# Nanobody edits at the surface of a Chloroflexota cupin

The target was a cupin domain-containing protein from Chloroflexota. Its binding site lay across β-strands and adjoining loops, where exposed prolines and other nonpolar side chains sat alongside charged residues.

Target sequence: MNDNNFLSSGMVDPVEMLPGVHRRTMVTTDDMMLVEITLDKGAVVPMHRHANHQVGYVISGEIELTIDGVVRVCKPGDSYAMPGNVDHRALAVTDCLVIDIFAPPREDYR

Starting nanobody (VHH) sequence: DVQLQESGGGLVQAGGSLRLSCAASGSINSMYIMGWWRQAPGKEREFVARIEIGRPPLLADSVKGRFTISIDSAENTLALQMNRLKPEDTAVYYCFAARYTLYWGQGTQVTVSS

Here is the predicted structure of the unmutated complex.
Amino acid sequence: MNDNNFLSSGMVDPVEMLPGVHRRTMVTTDDMMLVEITLDKGAVVPMHRHANHQVGYVISGEIELTIDGVVRVCKPGDSYAMPGNVDHRALAVTDCLVIDIFAPPREDYR
Amino acid sequence: DVQLQESGGGLVQAGGSLRLSCAASGSINSMYIMGWWRQAPGKEREFVARIEIGRPPLLADSVKGRFTISIDSAENTLALQMNRLKPEDTAVYYCFAARYTLYWGQGTQVTVSS
């Protein structure tokens, strides 16, 4: 048993993975990793893909997502999914906070 | 790993021009996104311009029409042409590039005197 089953956002230092895009890698199990992402207005996560399945949820702000060529603006309470190896892109329409879950965990985010 | 080195900063009179260059140690054509941010003393850093692969360049509203961003693939450099400079453009200018890892340059000072 370890204390990593509980983690508050304030206990994790953010990592800037792109200009204006910060992650906080929160709790992780063998099969899933939960990540907090903040994006400054206008920040972009360029079109990319990864083998990990990803789902997410908008906590605050508005984020434009392109997933497999389909463009939508997601707002607080909206969710989204990027199955493994599907191309996706994000553009922060406002300052935003989202939660992303990866399965399996992103090793580069540990 | 990629190393980025800015050059071209300096002191210039208002209304003047400068061209900043950002030289990369690895292939700049392999990057998904590149661009420029700036930070004036006592202020938060500010977006200036970027190029995202497959999309047209984007400039911040405050510099649109005055600044141009470009890539010179032959020289493996990212450039920022700054025209009609204003005292408000005074800042340290940082280039960045990213594919899977974010790389920042060390910054170059631009000072615009009135």

All structures and binding effects described here were predicted by computation, and none was measured. Residues are numbered sequentially along each chain, without an antibody numbering scheme.

The starting binder engaged two patches. At the first, its framework residues W37 and W104 and CDR3 residue F96 gathered around target P19. Binder L102 lay along target E16, M17, L18 and P19, and binder R45 formed a salt bridge with target E16.

At the second patch, binder Y32 and I33 in CDR1 rested on target P46. In CDR2, R50 touched target V44 and hydrogen-bonded to the backbone of target G42, while E52 touched target P46 and formed a salt bridge with target R89. Binder R50 and R55 both placed positive charge near that arginine. Each design was built on the running best and compared with it.

## The CDR loops across both patches

Design 1 combined Y32M, I33V, R55K and L102P, and underperformed the starting design in silico. The original residues had touched target P46, R89 and the E16–P19 stretch. The variant could not be placed reliably on the target, and the decline could not be assigned to any one edit.

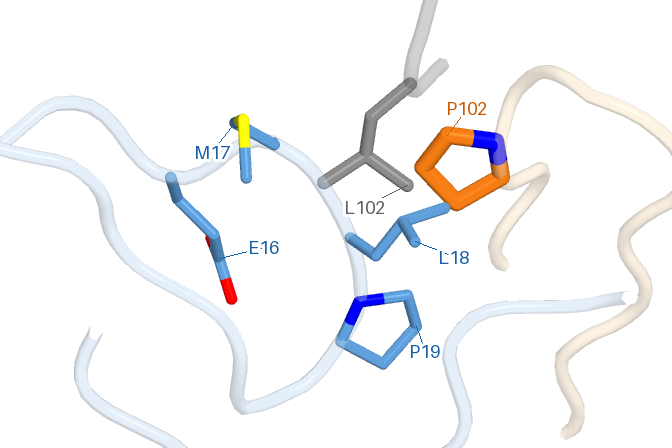
L102P beside target E16, M17, L18 and P19, with the old side chain gray, the new one orange and target residues blue. In every panel, a dashed line is a polar contact in that particular model; only those that persist from model to model count as bonds in the text.

Design 2, carrying Y32D, R50H, R55Y and Y100E, outperformed the starting design in silico and became the running best. Binder H50 kept the contact with target V44 but lacked the hydrogen bond to G42, and binder Y55 lay against target R89. Both edits removed positive charge from beside that arginine, plausibly easing repulsion, although neither was isolated here.

Binder D32 still met target P46, and E100, like the tyrosine before it, had no stable partner. Elsewhere, binder I33 reached target V44, binder W37 reached target G20 and D40, and binder L102 lost target M17.

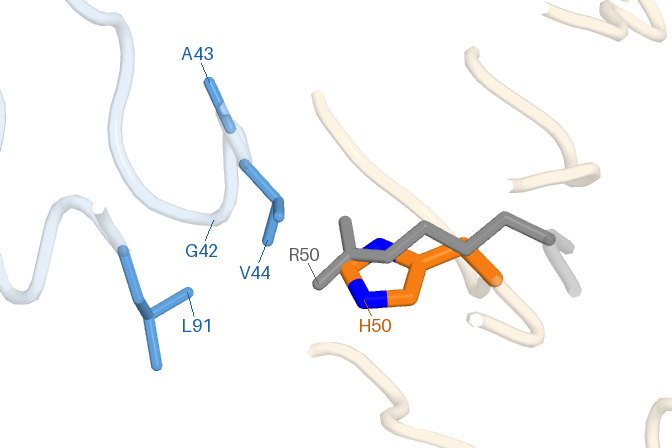
R50H with target G42, A43, V44 and L91.

With I33M, H50N, L58T and L102R, design 3 underperformed the running best by a wide margin in silico. Binder I33 and H50 had shared target V44, binder L58 had grazed target L91, and binder L102 had covered target E16, L18 and P19. More polar side chains may have suited these largely nonpolar contacts poorly, but no dependable model of the complex emerged to show it.

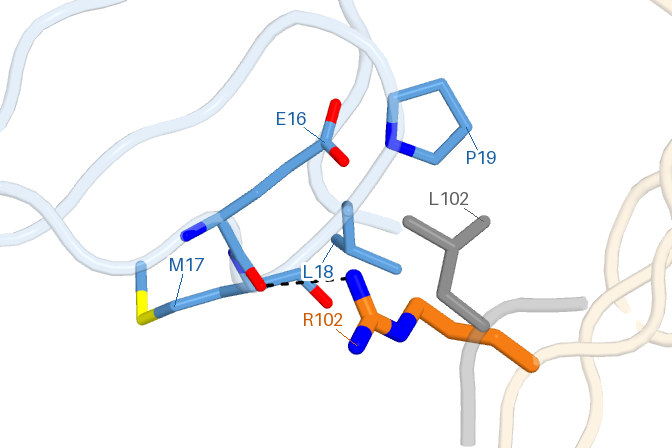
L102R with target E16, M17, L18 and P19.

## CDR3, CDR1 and the target prolines

The single CDR3 edit F96Y made design 4 underperform in silico. Either ring lay against target P19, but the hydrogen bond from binder W104 to target E16 disappeared. The added hydroxyl may have been awkward among the aromatic side chains surrounding the proline.

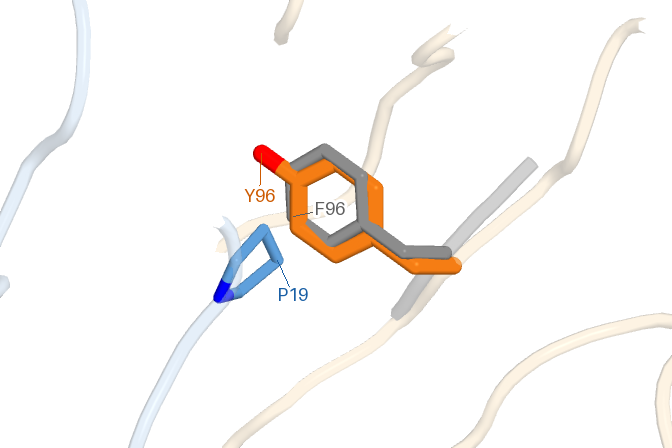
F96Y with target P19.

Design 5 introduced I33V in CDR1 and outperformed the running best in silico, so the edit was carried forward. Valine, one carbon smaller, kept target P46 and gave up V44, while binder L58 settled against target L91. A compact side chain perhaps let the surfaces fit more comfortably. The bond between binder W104 and target E16 was lost here too, so its loss alone was unlikely to explain design 4.

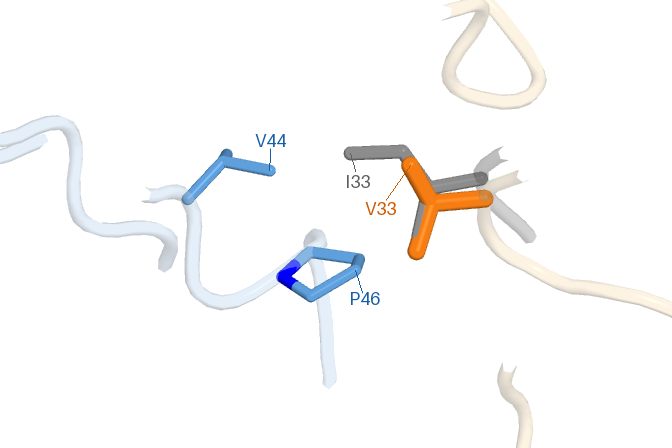
I33V with target V44 and P46.

N29S, in design 6, performed about level with the running best in silico and was not retained. Neither asparagine nor serine at this CDR1 position made lasting contact with the target, consistent with a site outside the interface.

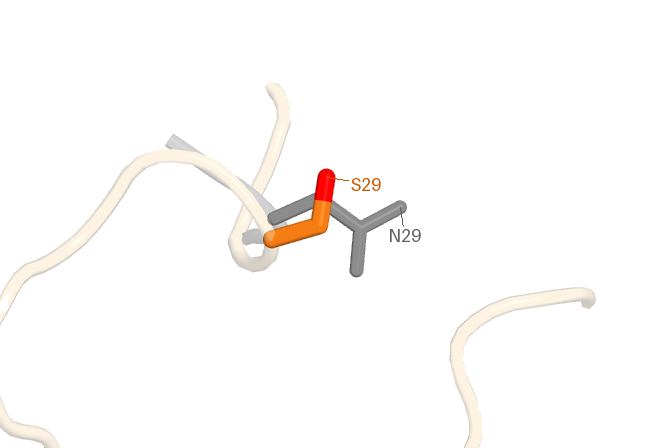
N29S, with no target residue near enough to be drawn.

## The V44, P46 and R89 patch and the E16–P19 stretch

Design 7 brought together H50R, Y55K and L102E, and fell far short of the running best in silico. The replaced residues had contacted target V44, R89 and the E16–P19 stretch, respectively, and the variant's placement was uncertain. In the earlier arrangement, the edits would have put positive charge near target R89 and negative charge near target E16, making repulsion a possible cause.

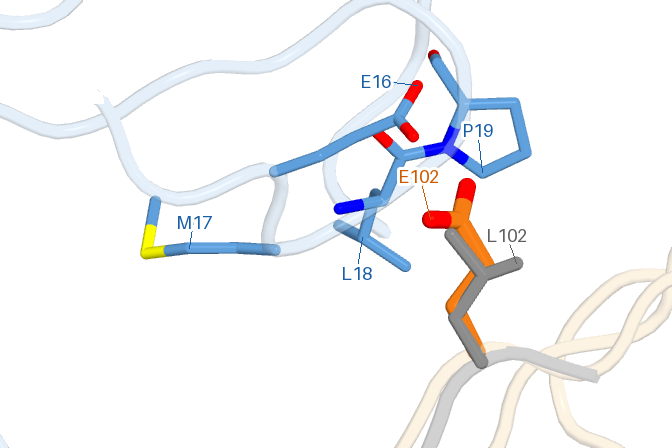
L102E laid onto the earlier design's pose, with target E16, M17, L18 and P19.

V33W alone caused design 8 to underperform severely in silico. Valine had rested on target P46, whereas the tryptophan variant had no convincing bound arrangement. Together with the advantage of valine over isoleucine, this suggested limited room at binder position 33.

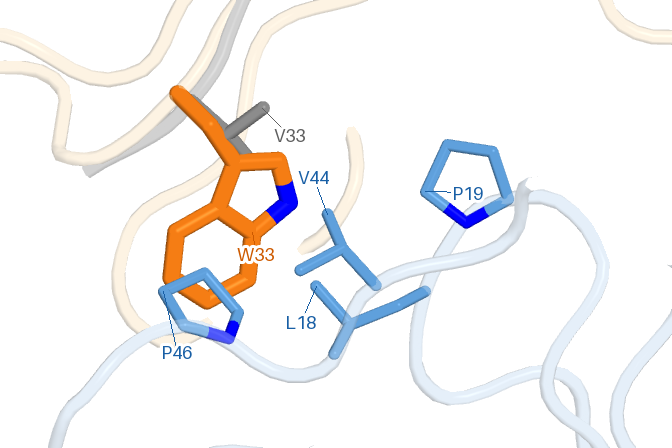
V33W laid onto the earlier design's pose, with target L18, P19, V44 and P46.

Design 9 contained E52K, Y55V and F96Y and greatly underperformed in silico. Binder E52 had touched target P46, hydrogen-bonded to the backbone of target M47 and paired with target R89, while binder Y55 and F96 had covered target R89 and P19. No reliable complex was obtained. Reversing the charge of a salt-bridge partner was a likely liability, but its effect could not be separated from those of the other edits.

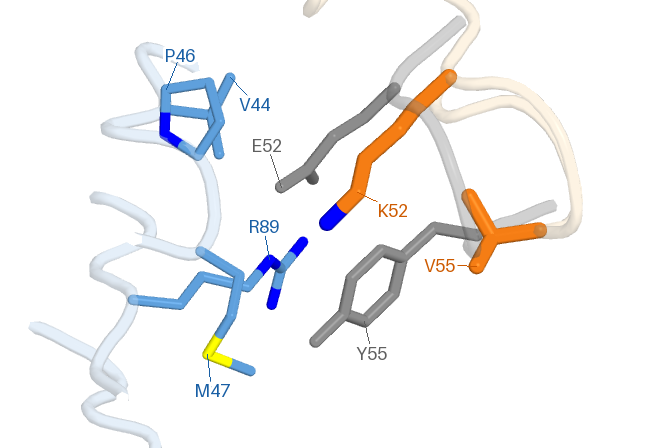
E52K and Y55V laid onto the earlier design's pose, with target V44, P46, M47 and R89.

In design 10, D32Y restored the starting CDR1 residue and underperformed the running best in silico. Aspartate and tyrosine both touched target P46, so the contacts did not explain the preference.

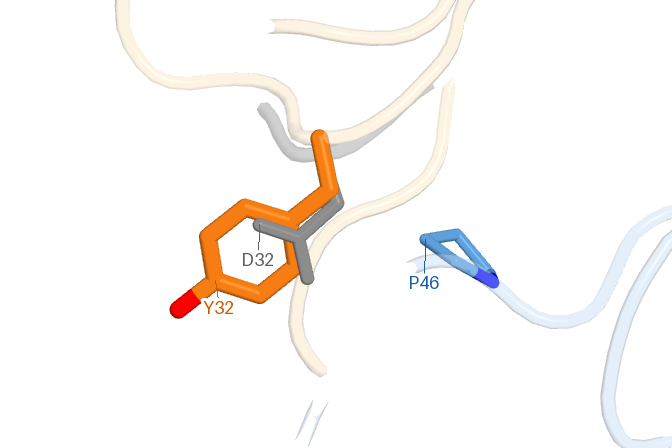
D32Y with target P46.

Design 11, with Y55T in CDR2, underperformed heavily in silico. Tyrosine had lain against target R89, and with threonine the binder's position became uncertain. An aromatic ring offers arginine a broad surface and the possibility of a cation–π interaction, which a short, branched side chain probably could not replace.

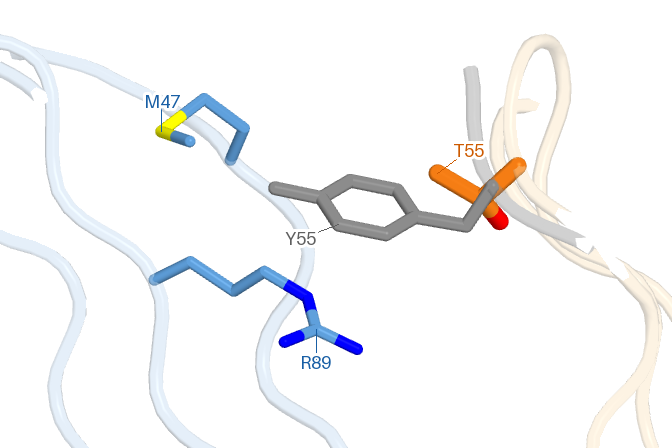
Y55T laid onto the earlier design's pose, with target M47 and R89.

The edits D32M, H50R, E100Y and L102I left design 12 far behind the running best in silico. Binder D32, H50 and L102 had met target P46, V44 and the E16–P19 stretch, while binder E100 had lacked a consistent contact. With both patches altered and no trustworthy model of the complex, the cause remained unresolved.

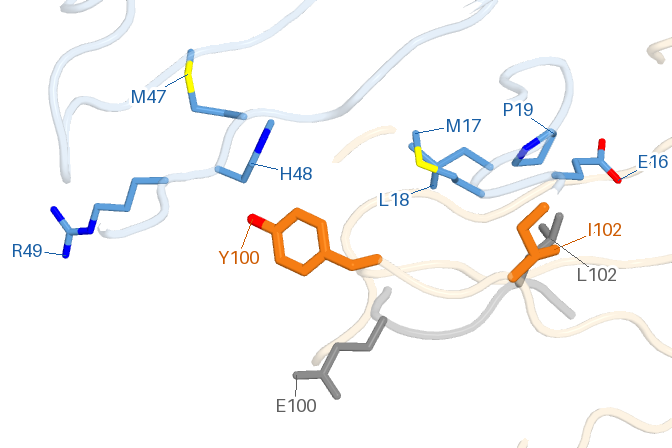
L102I and E100Y with target E16–P19 and M47–R49.

Design 13 carried Y55S and strongly underperformed in silico. The ring that had covered target R89 was gone, and the binder again could not be positioned with confidence. Serine and threonine both retain a hydroxyl, so tyrosine's value probably lay in its ring and reach.

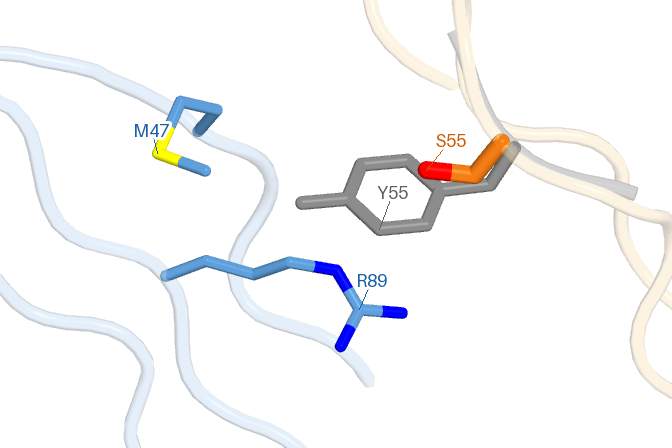
Y55S with target M47 and R89.

With Y55R, design 14 underperformed the running best in silico. Arginine preserved the contact with target R89 but brought a like charge beside it. The decline was milder than with serine or threonine, suggesting that binder position 55 needed a side chain long enough to reach the target and did better when it was not positively charged.

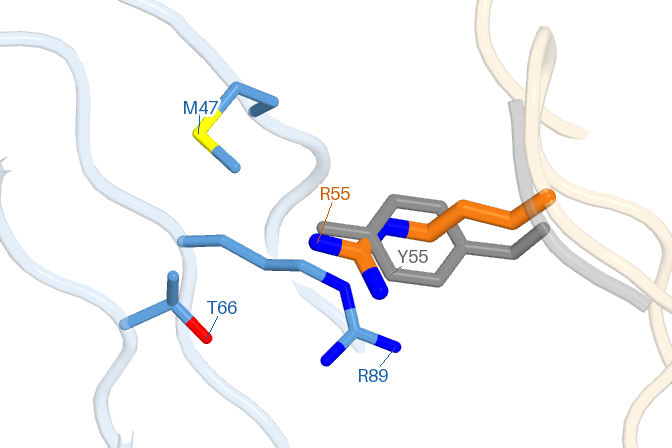
Y55R with target M47, T66 and R89.

## CDR3 along the E16–P19 stretch

Design 15 carried L102P alone and outperformed the running best in silico, replacing it. Proline kept the contacts with target E16, L18 and P19 and added M17. Its ring restricts the backbone and may have held CDR3 in a shape suited to this stretch.

Elsewhere, binder A98 gained target P19, binder V33 gained target V44, and binder W104 recovered its hydrogen bond to target E16. Binder W37 lost target P19, and binder R45 lost its salt bridge to target E16. Both L102P and I33V had been part of design 1, showing that a combination can underperform even when some of its edits help in another setting.

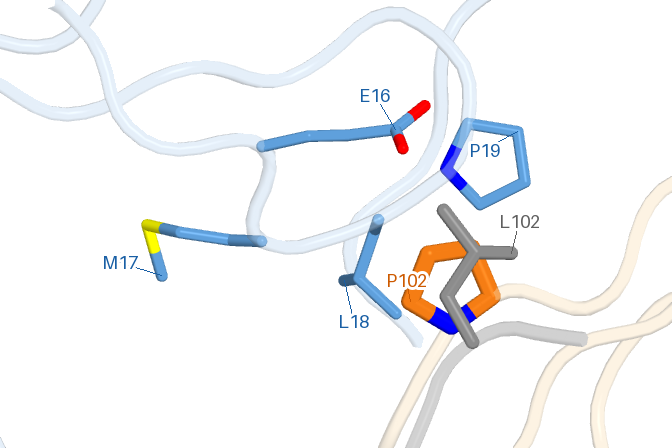
L102P with target E16, M17, L18 and P19.

## CDR2 beside G42, V44 and L91

L58A left design 16 roughly even with the running best in silico, and leucine was kept. Alanine no longer reached target L91, while binder W104 gained packing against target E16. The leucine contact therefore appeared dispensable, or its loss was offset.

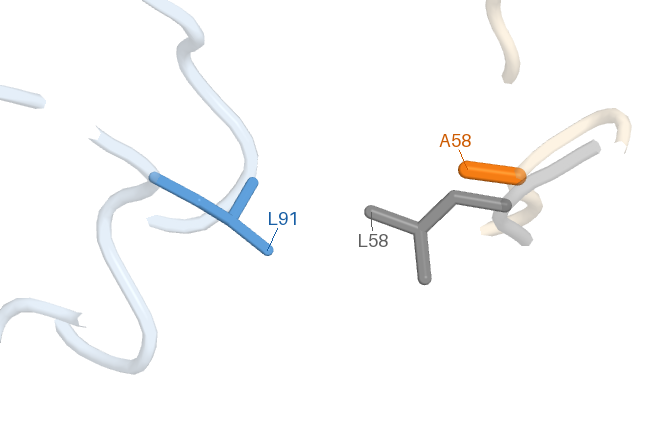
L58A with target L91.

Design 17, with H50R alone, underperformed the running best by a large margin in silico. By this stage binder H50 both touched target V44 and hydrogen-bonded to the backbone of target G42. Arginine did the same but added positive charge near target R89. Binder R45 regained its salt bridge to target E16, and binder L58 lost target L91. Repulsion or crowding may have been costly with these particular neighbors.

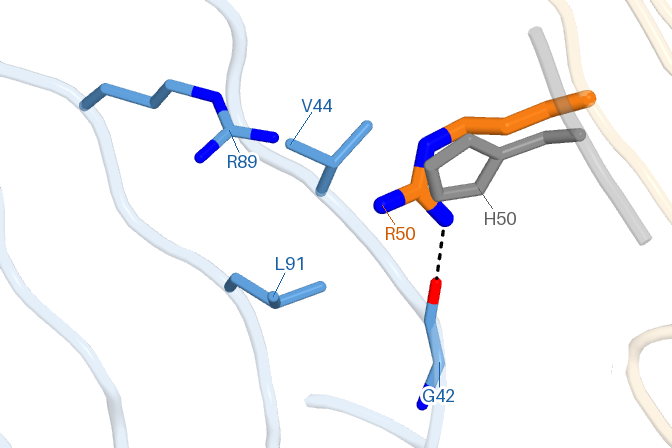
H50R with target G42, V44, R89 and L91.

Design 18 combined H50R, L58A and T101P and outperformed the running best in silico, so all three edits were kept. Binder R50 maintained the contacts with target G42 and V44, still near R89, and binder A58 did not reach target L91. In CDR3, T101 had only brushed target M17, and P101 lightly touched target E16 and M17. Binder W37 regained target P19 and binder E100 gained target M17, whereas binder V33, E52 and P102 lost packing against target V44, R89 and M17, respectively.

Because the like charges remained close, repulsion alone could not account for design 17. Alanine may have made room for the arginine, or the added proline may have improved the shape of CDR3. T101P was never tried alone, so these explanations could not be separated.

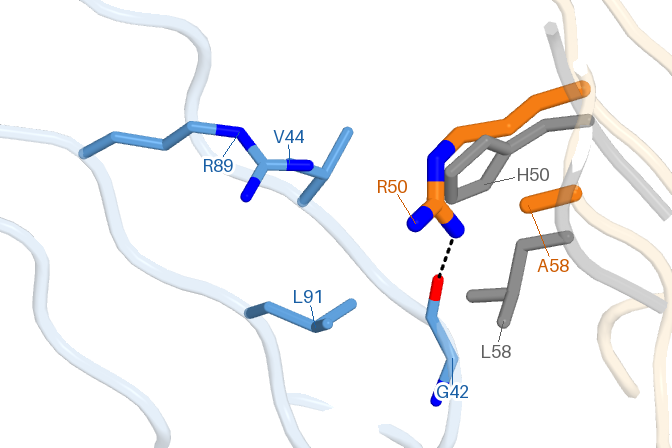
H50R and L58A with target G42, V44, R89 and L91.

## The interface as a whole

Design 18 was the overall best. It far outperformed the starting design in silico, and its interface was predicted with confidence. It differed from the start by Y32D, I33V, R55Y, L58A, Y100E, T101P and L102P, with position 50 back at arginine.

Final sequence: DVQLQESGGGLVQAGGSLRLSCAASGSINSMDVMGWWRQAPGKEREFVARIEIGYPPALADSVKGRFTISIDSAENTLALQMNRLKPEDTAVYYCFAAREPPYWGQGTQVTVSS

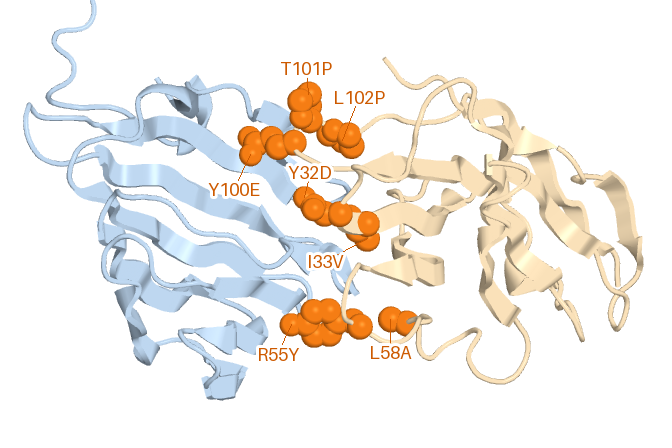
The whole final complex, with the target pale blue, the binder pale orange and side chains that differ from the start as orange spheres.

Around target P19, the predictions favored a nonpolar enclosure formed by binder W37, F96, A98, P102 and W104, with phenylalanine preferred to tyrosine at 96 and proline to leucine at 102. Unedited framework residues extended the interface: binder W37 also met target G20, D40 and A43, binder F47 met target G42, and binder W104 hydrogen-bonded to target E16.

At target P46, the predictions favored aspartate at binder position 32 and a compact valine at 33. At target R89, they favored tyrosine at binder position 55, alongside the salt bridge from E52. Binder position 50 could engage target G42 and V44 with histidine or arginine, but returning to arginine was favored only together with L58A and T101P. The changes to avoid for predicted binding were bulk at 33, tyrosine at 32 or 96, and a short or positive side chain at 55. Lysine at 52 and charged residues at 102 also looked unfavorable, although they were tried only alongside other edits.